# Replacement Scan of a 65-Residue Minibinder Against a Clostridium Nucleotidyltransferase Family Protein

The target was a nucleotidyltransferase family protein from Clostridium; the sequence may be one domain of it.

Target sequence: MLKREDIMEILEELNFPKEHYWVLAGASLVMHGVKNETRDIDLGCSKFLFESLIKNGYKPIVLKNSSRVIRVNEGLEIFEEWNVDNVELINNLPVGSLESIRKHKIKLGREKDLRDIELIDSFLQQK

Starting binder, the first template: QFSEALLRFLLRQYLRSLAGGDEDDDDGDSDFPKENYDDPNAPYASASLAGMLAFVAQARRMFAQ

Both the structures and the rankings below were computed from predicted complexes; none was measured.

## 1. Positions 29, 44 and 52

The first mutant combined Asp29→Phe, Tyr44→Asn and Met52→Val. In the template, the binder's loop residue Asp29 formed a salt bridge with target Lys35 and a hydrogen bond with Thr38. Tyr44, also in a loop, hydrogen-bonded to target Arg71 and lay along Val72, Asn73 and Glu74, while Met52 in the second helix touched Asn73. The mutant ranked far lower, and the template stayed as it was. The binder no longer had a reliable predicted placement, so no new contacts can be read. Phenylalanine cannot supply the charge that Asp29 offered Lys35, which may have contributed.

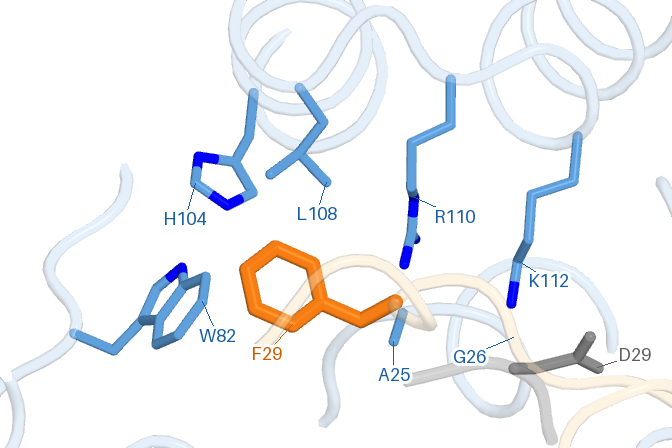
Asp29→Phe laid onto the earlier design's pose, with the old side chain gray, the new one orange and target residues including Gly26, Trp82 and His104 blue. Throughout, dashed lines are the polar contacts of just the one model drawn; the text goes by what most predictions agree on, which may be fewer bonds.

## 2. Positions 2 and 9

This mutant carried Phe2→Val and Phe9→Val. Phe2, in the binder's opening loop, made only slight contact with target Glu13. Phe9, in the first helix, sat against target Leu2, Ile10, Gly75 and Leu76. The pair was strongly disfavored by the calculation and was not kept. The predicted docking became unreliable. Valine is smaller than phenylalanine and probably filled the greasy surface around position 9 less well, though the two changes were not separated.

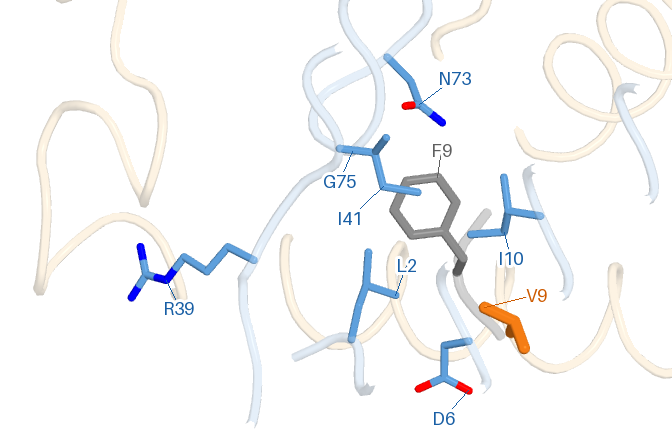
Phe9→Val, with target residues including Leu2, Ile10, Ile41 and Gly75.

## 3. Positions 31, 38 and 56

Asp31→Glu, Asp38→Ala and Val56→Lys were made together. The binder's Asp31 formed a salt bridge with target Lys105 and packed near Ala25, His104 and Leu108. Asp38 lay on Lys64, and helix residue Val56 on Leu14. The mutant scored far below the template, which was retained. With no dependable pose, the cause cannot be located; a charged lysine facing Leu14 is one plausible cost.

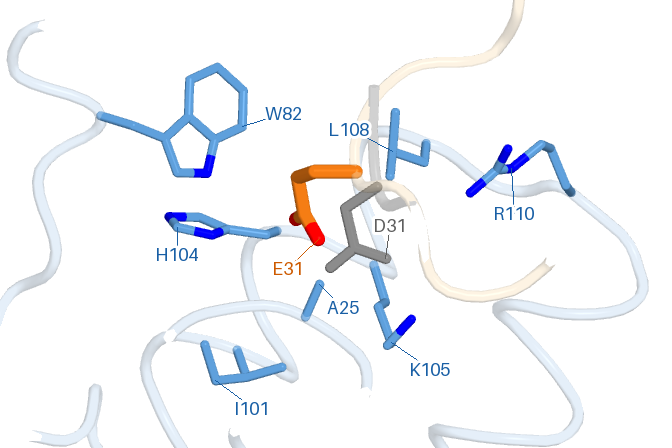
Asp31→Glu, with target residues including Ala25, His104, Lys105 and Leu108.

## 4. Positions 10, 55 and 60

The replacements were Leu10→Gln, Phe55→Tyr and Arg60→Tyr. Leu10 had only marginal contact with target Asn73. Phe55, in the second helix, was surrounded by target Leu14, Phe16, Leu53, Tyr58 and Val72, and Arg60 formed a salt bridge with Glu13. Together the changes were predicted to be severely damaging, and none was carried forward. The binder's placement was again uncertain. Tyrosine lacks arginine's positive charge, so losing the pairing with Glu13 may explain part of the drop.

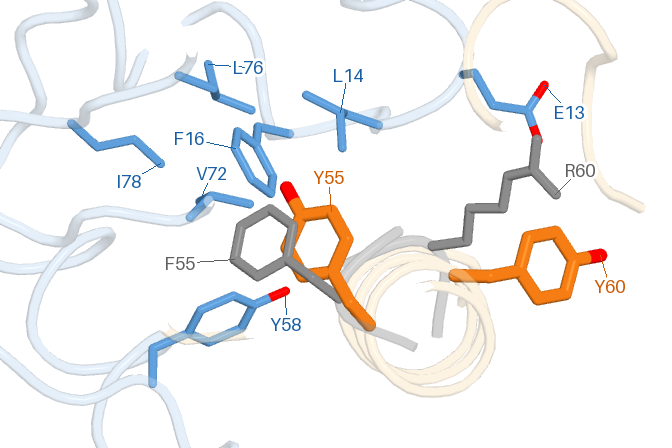
Phe55→Tyr and Arg60→Tyr, with target residues including Glu13, Leu14, Phe16 and Tyr58.

## 5. Positions 13, 26 and 32

This mutant joined Gln13→Asn, Asp26→Glu and Phe32→Val. Gln13, in the first helix, hydrogen-bonded to the backbone of target Gly75; loop residue Asp26 formed a salt bridge with Arg39; Phe32 packed against Leu63, Phe79 and Trp82. The mutant ranked level with the template, which was left unchanged. Asn13 now hydrogen-bonded to target Asn73, Glu26 had no lasting contact, and Val32 kept Phe79 and Trp82 but lost Leu63. Gains and losses probably offset each other.

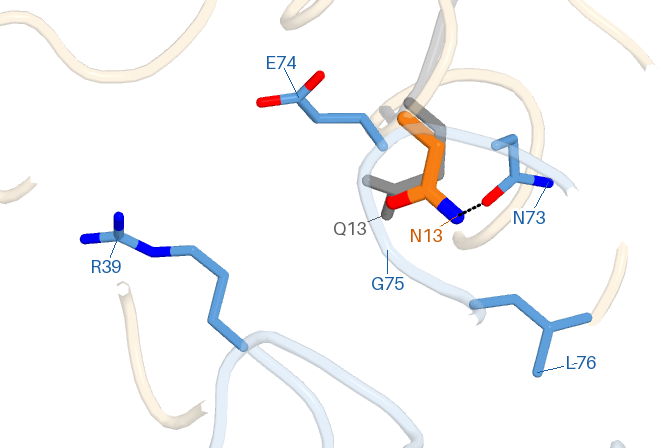
Gln13→Asn, with target residues including Asn73, Glu74 and Gly75.

## 6. Positions 30 and 56

Ser30→Ile was paired with Val56→Ile. The backbone of loop residue Ser30 hydrogen-bonded to target Arg110, and Val56 rested on Leu14. The mutant was predicted to bind more weakly, and the template was kept. Ile30 reached target Ala25, Asp42 and Trp82, but the bond to Arg110 was gone; Ile56 still met Leu14. Elsewhere, the binder's Arg16 lost its salt bridge with Glu74. The added hydrophobic contact probably did not repay the lost polar ones.

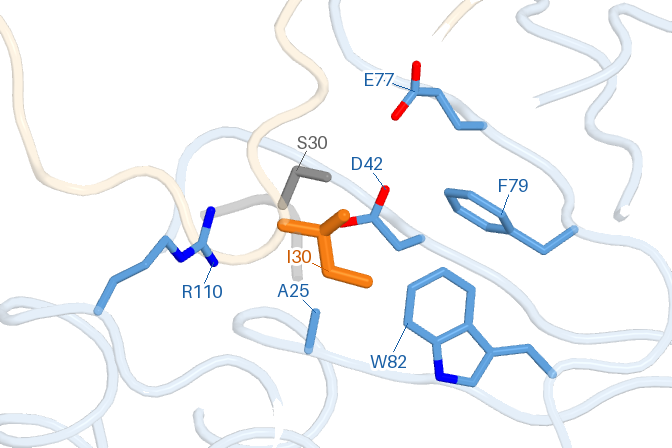
Ser30→Ile, with target residues including Ala25, Asp42, Trp82 and Arg110.

## 7. Positions 16, 30 and 52

Here Arg16→Ile, Ser30→Pro and Met52→Phe were combined. Arg16, in the first helix, formed salt bridges with target Asp40 and Glu74, despite lying near the like-charged Arg39. Ser30 held Arg110 through its backbone, and Met52 touched Asn73. The mutant fell far below the template and was dropped. Its predicted position could not be trusted. Isoleucine cannot pair with the two acidic target residues, a likely but unisolated contributor.

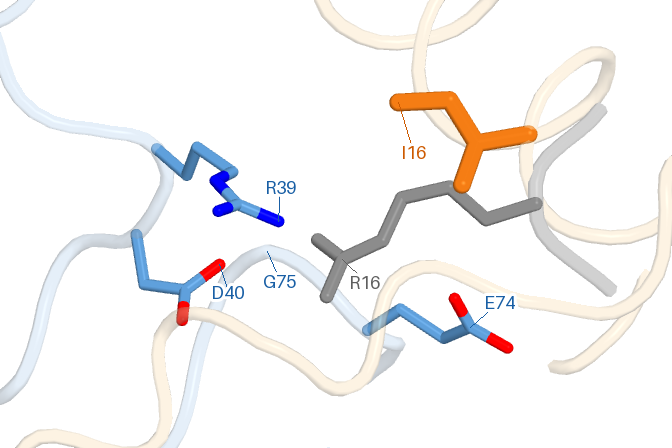
Arg16→Ile, with target residues Arg39, Asp40, Glu74 and Gly75.

## 8. Positions 10 and 13

Leu10→Phe and Gln13→Asn were introduced together in the first helix. Leu10 barely met target Asn73, whereas Gln13 packed on Asn73 and Gly75 and hydrogen-bonded to the Gly75 backbone. The mutant ranked higher, so Phe10 and Asn13 entered the template. Phe10 now packed on target Leu76, and Asn13 hydrogen-bonded to Asn73. The larger aromatic side chain at position 10 may have helped: Gln13→Asn had also been present in mutant 5, which ranked level. That comparison is only suggestive, because the other replacements differed.

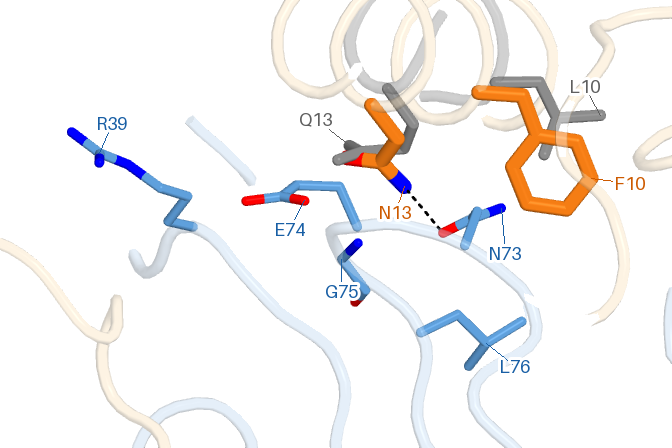
Leu10→Phe and Gln13→Asn, with target residues including Asn73, Glu74 and Leu76.

## 9. Positions 2, 16 and 31

The next mutant held Phe2→Arg, Arg16→Gln and Asp31→Ile. Phe2 was still at the margin near target Glu13. Arg16 paired with Asp40 and Glu74, and Asp31 with Lys105. The calculation disfavored the mutant, and the template did not change. Arg2 gained no real contact. Gln16 kept only packing on Glu74, while Ile31 turned to Leu24, Ala25, Phe79 and Trp82. Losing charge at positions 16 and 31 probably cost more than the new hydrophobic contacts returned.

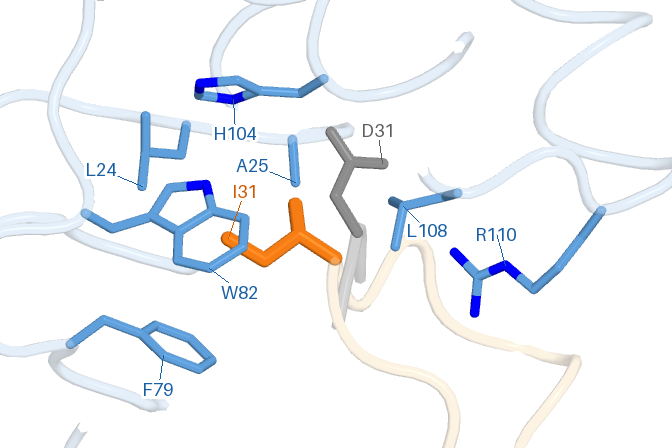
Asp31→Ile, with target residues including Leu24, Ala25, Trp82 and His104.

## 10. Positions 36 and 38

Asn36→Asp and Asp38→Leu altered neighboring loop positions. Asn36 formed a backbone-to-backbone hydrogen bond with target Lys64, and Asp38 packed on that same lysine. The mutant was predicted to be tolerated, ranking about even, and the template was retained. Asp36 preserved the backbone bond. Leu38 added contacts with target Val62 and Leu63, but the binder's Ala42 lost its backbone hydrogen bond to Arg71, so the changes may have balanced.

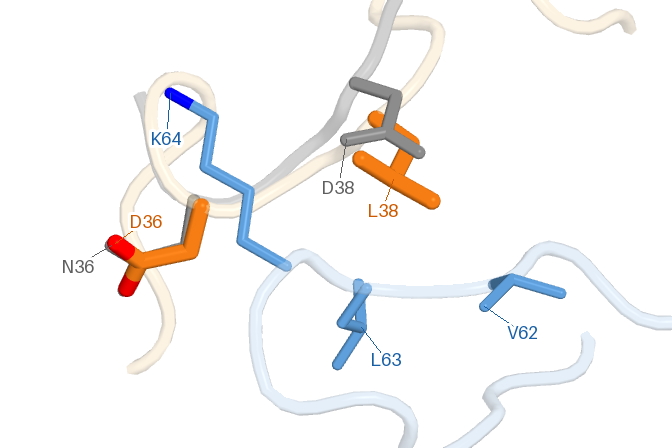
Asn36→Asp and Asp38→Leu, with target residues Val62, Leu63 and Lys64.

## 11. Positions 16, 55 and 63

This mutant contained Arg16→Met, Phe55→Val and Phe63→His. Arg16 supplied the salt bridges to target Asp40 and Glu74. Phe55 packed among Leu14, Phe16, Leu53, Tyr58 and Val72, and Phe63, near the end of the second helix, met Phe16, Pro17 and Leu49. The mutant ranked far lower and was discarded. No trustworthy placement remained. Less hydrophobic bulk at positions 55 and 63 is a reasonable explanation, alongside the lost charge at 16.

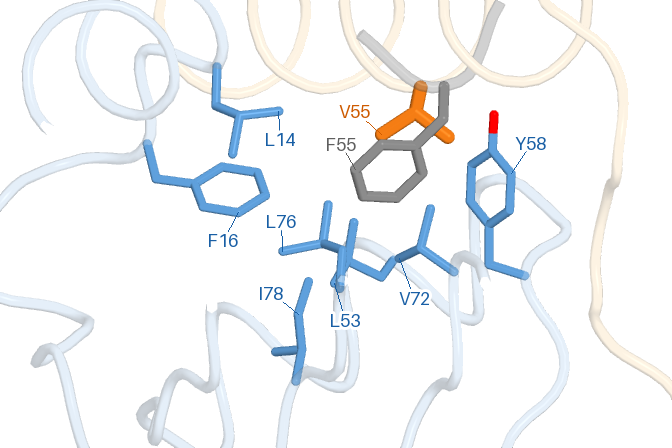
Phe55→Val laid onto the earlier design's pose, with target residues including Leu14, Phe16, Leu53 and Tyr58.

## 12. Positions 28, 45 and 58

Gly28→Ser, Ala45→Val and Gln58→His were tested together. Gly28 hydrogen-bonded through its backbone to target Lys112, Ala45 shared a backbone-to-backbone bond with Arg71, and Gln58 hydrogen-bonded to Asn56. The mutant scored above the template, and all three replacements were carried forward. Val45 kept the Arg71 bond and added packing on target Tyr58 and Val72. His58 hydrogen-bonded to Tyr58, while Ser28 made little contact. Valine's extra hydrophobic surface probably helped, although its share is unknown.

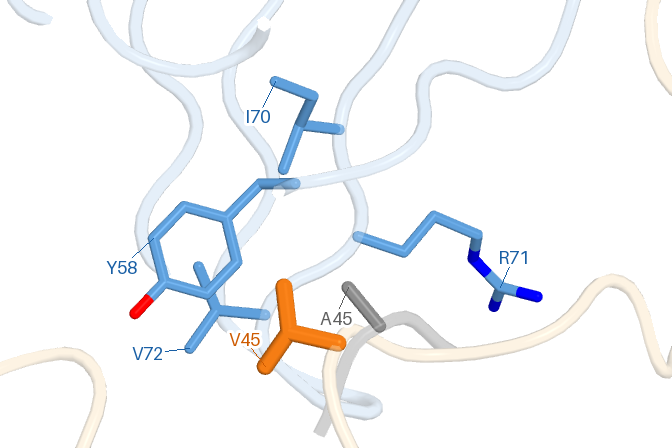
Ala45→Val, with target residues Tyr58, Ile70, Arg71 and Val72.

## 13. Positions 3 and 62

Ser3→Arg was joined by Met62→Tyr. Ser3, in the opening loop, hydrogen-bonded to target Glu13 through both backbone and side chain. Met62, in the second helix, touched Ser52, Leu53 and Asn56. The mutant was predicted to bind much more weakly, leaving the template in place. Arg3 packed on Glu13 but kept neither hydrogen bond, and Tyr62 lost Leu53. Arginine's charge could in principle suit Glu13, yet no salt bridge appeared to compensate.

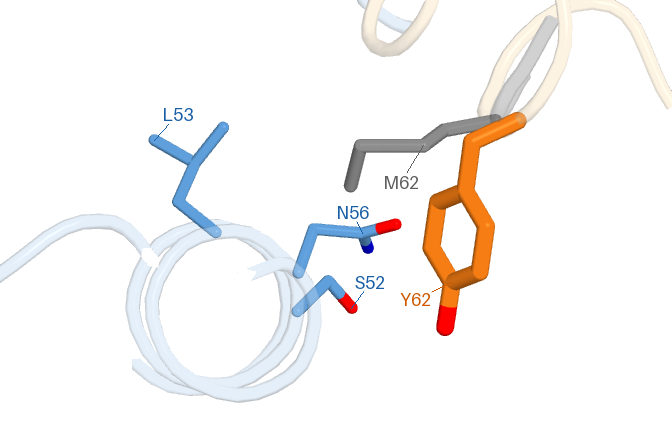
Met62→Tyr, with target residues Ser52, Leu53 and Asn56.

## 14. Positions 3 and 29

Ser3→Ala and Asp29→Ser formed the next mutant. Ser3 again held target Glu13, while Asp29 hydrogen-bonded to Thr38 and lay close to the like-charged Asp40. The result ranked far below the template, and neither replacement was kept. Ala3 had no stable target contact, and Ser29 only grazed Arg39, Asp40 and Asp42. Alanine has no polar side-chain group with which to hold Glu13, a probable part of the loss.

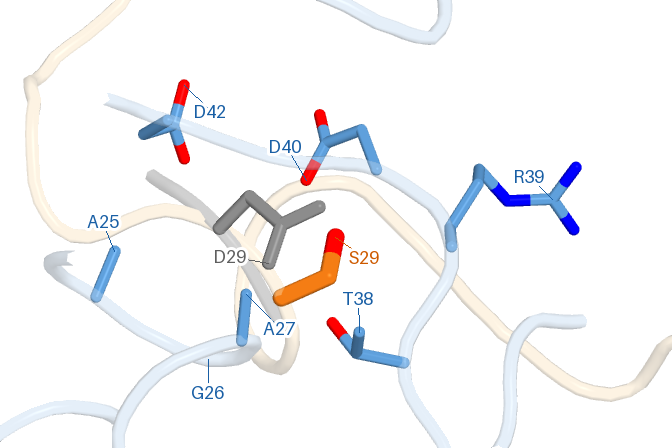
Asp29→Ser, with target residues including Gly26, Thr38, Arg39 and Asp40.

## 15. Positions 21 and 63

Gly21→Ala and Phe63→Leu were made together. Gly21, in a loop, lay at the edge of contact with target Glu74; Phe63 packed on Phe16, Pro17, Leu49 and Ser52. The calculation heavily disfavored the mutant, and the template persisted. Ala21 made no stable contact. Leu63 kept Pro17 and met Asn15, but lost Phe16, Leu49 and Ser52. The smaller, nonaromatic side chain probably covered this patch less well.

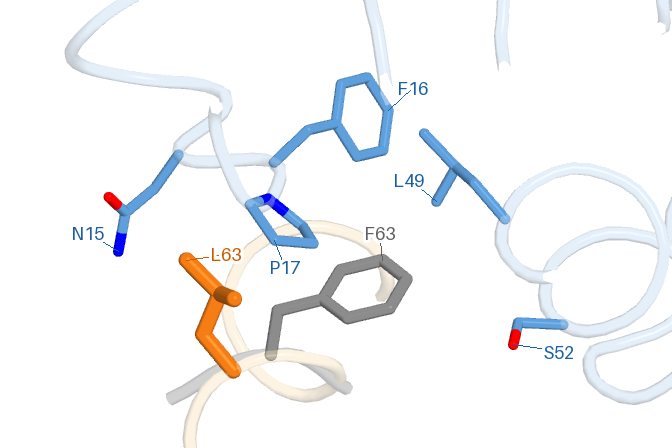
Phe63→Leu, with target residues including Phe16, Pro17, Leu49 and Ser52.

## 16. Positions 26, 32 and 38

Asp26→Glu, Phe32→Val and Asp38→Val changed three loop positions. Asp26 had no steady partner in this template, Phe32 packed on target Asp42, Phe79 and Trp82, and Asp38 lay on Lys64. The mutant was predicted to be advantageous, and all three replacements joined the template. Glu26 formed a salt bridge with target Arg115, Val32 retained Phe79 and Trp82, and Val38 stayed on Lys64. The new charge pairing may have helped, but Glu26 had made no such contact in mutant 5.

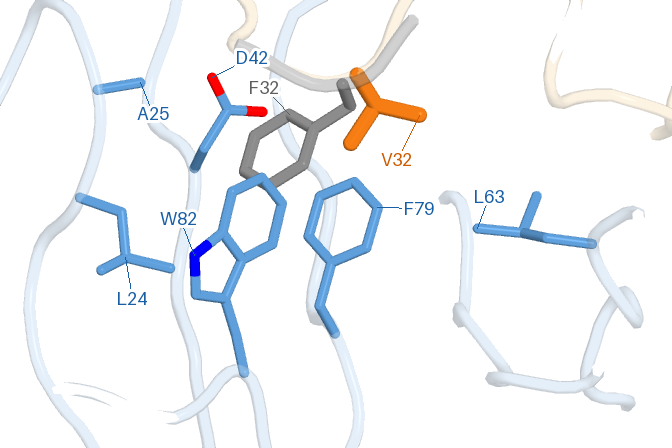
Phe32→Val, with target residues including Asp42, Leu63, Phe79 and Trp82.

## 17. Positions 3 and 13

Ser3→Val accompanied Asn13→Ala. Ser3 held target Glu13 by hydrogen bonds, and Asn13 did the same with Asn73. The mutant ranked far lower and was not adopted. Val3 packed on Glu13 without hydrogen bonding, and Ala13 retained only packing on Asn73 and Glu74. Backbone bonds from the binder's Ala5 and Leu6 to Glu13 appeared, but evidently did not compensate. Neither new side chain can hydrogen-bond, which probably mattered.

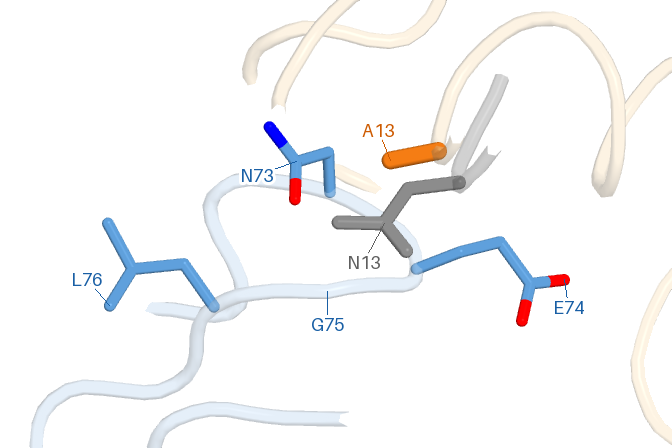
Asn13→Ala, with target residues Asn73, Glu74, Gly75 and Leu76.

## 18. Positions 9 and 55

The last mutant combined Phe9→Tyr with Phe55→Met. Phe9 packed on target Leu2, Ile10, Ile41, Gly75 and Leu76; Phe55 packed on Leu14, Phe16, Leu53, Tyr58, Val72 and Ile78. It scored far below the template, which remained unchanged. Tyr9 gained hydrogen bonds to the backbone of Ile41 and Gly75 but lost Leu76. Met55 kept only Tyr58 and Val72. The loss of aromatic packing at position 55 is the likelier cause, though not an isolated one.

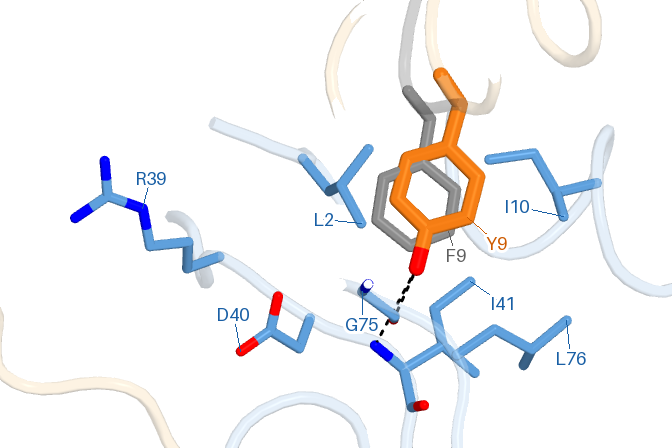
Phe9→Tyr, with target residues including Leu2, Ile10, Ile41 and Gly75.

## Final Design

The template set by mutant 16 was the best overall and ranked far above the start. It carried Leu10→Phe, Gln13→Asn, Asp26→Glu, Gly28→Ser, Phe32→Val, Asp38→Val, Ala45→Val and Gln58→His.

Final binder sequence: QFSEALLRFFLRNYLRSLAGGDEDDEDSDSDVPKENYVDPNAPYVSASLAGMLAFVAHARRMFAQ

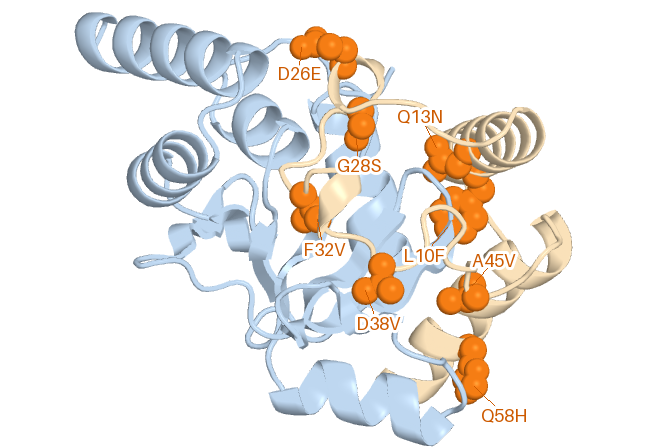
The whole final complex, with the target pale blue, the binder pale orange and the side chains that differ from the start shown as orange spheres.

## What This Target Wants From a Binder

The predictions favor large hydrophobic side chains on the binder's two helices. Phe9 covers target Leu2, Ile10 and Leu76, Phe55 fills the pocket around Leu14, Phe16 and Tyr58, and Phe63 covers Phe16, Pro17 and Leu49. Every mutant that altered one of these three ranked far lower, even with tyrosine at 9 or 55, though always alongside other changes. Phenylalanine at 10 and valine at 45 appeared in improved combinations.

Charge matters around this core. The predictions favor arginine at 16 facing target Asp40 and at 60 facing Glu13, and aspartate at 31 facing Lys105. Uncharged replacements at 16 and 60 came only in lower-ranked mutants, as did both glutamate and isoleucine at 31. Serine at 3 suits Glu13: arginine, alanine and valine all lost its hydrogen bonds. Aspartate at 29 also looks worth keeping, since phenylalanine and serine both accompanied large drops.

Other positions seem more flexible. Valine at 32 appeared in one level and one improved mutant. At 38, leucine ranked level and valine was part of an improvement, while alanine appeared only in a poor combination. Asparagine at 13 fits Asn73. The predictions advise against shrinking the helix phenylalanines, removing the paired charges, or trading polar contacts for hydrophobic ones at positions 3 and 30. Because no replacement was tested alone, each lesson remains provisional.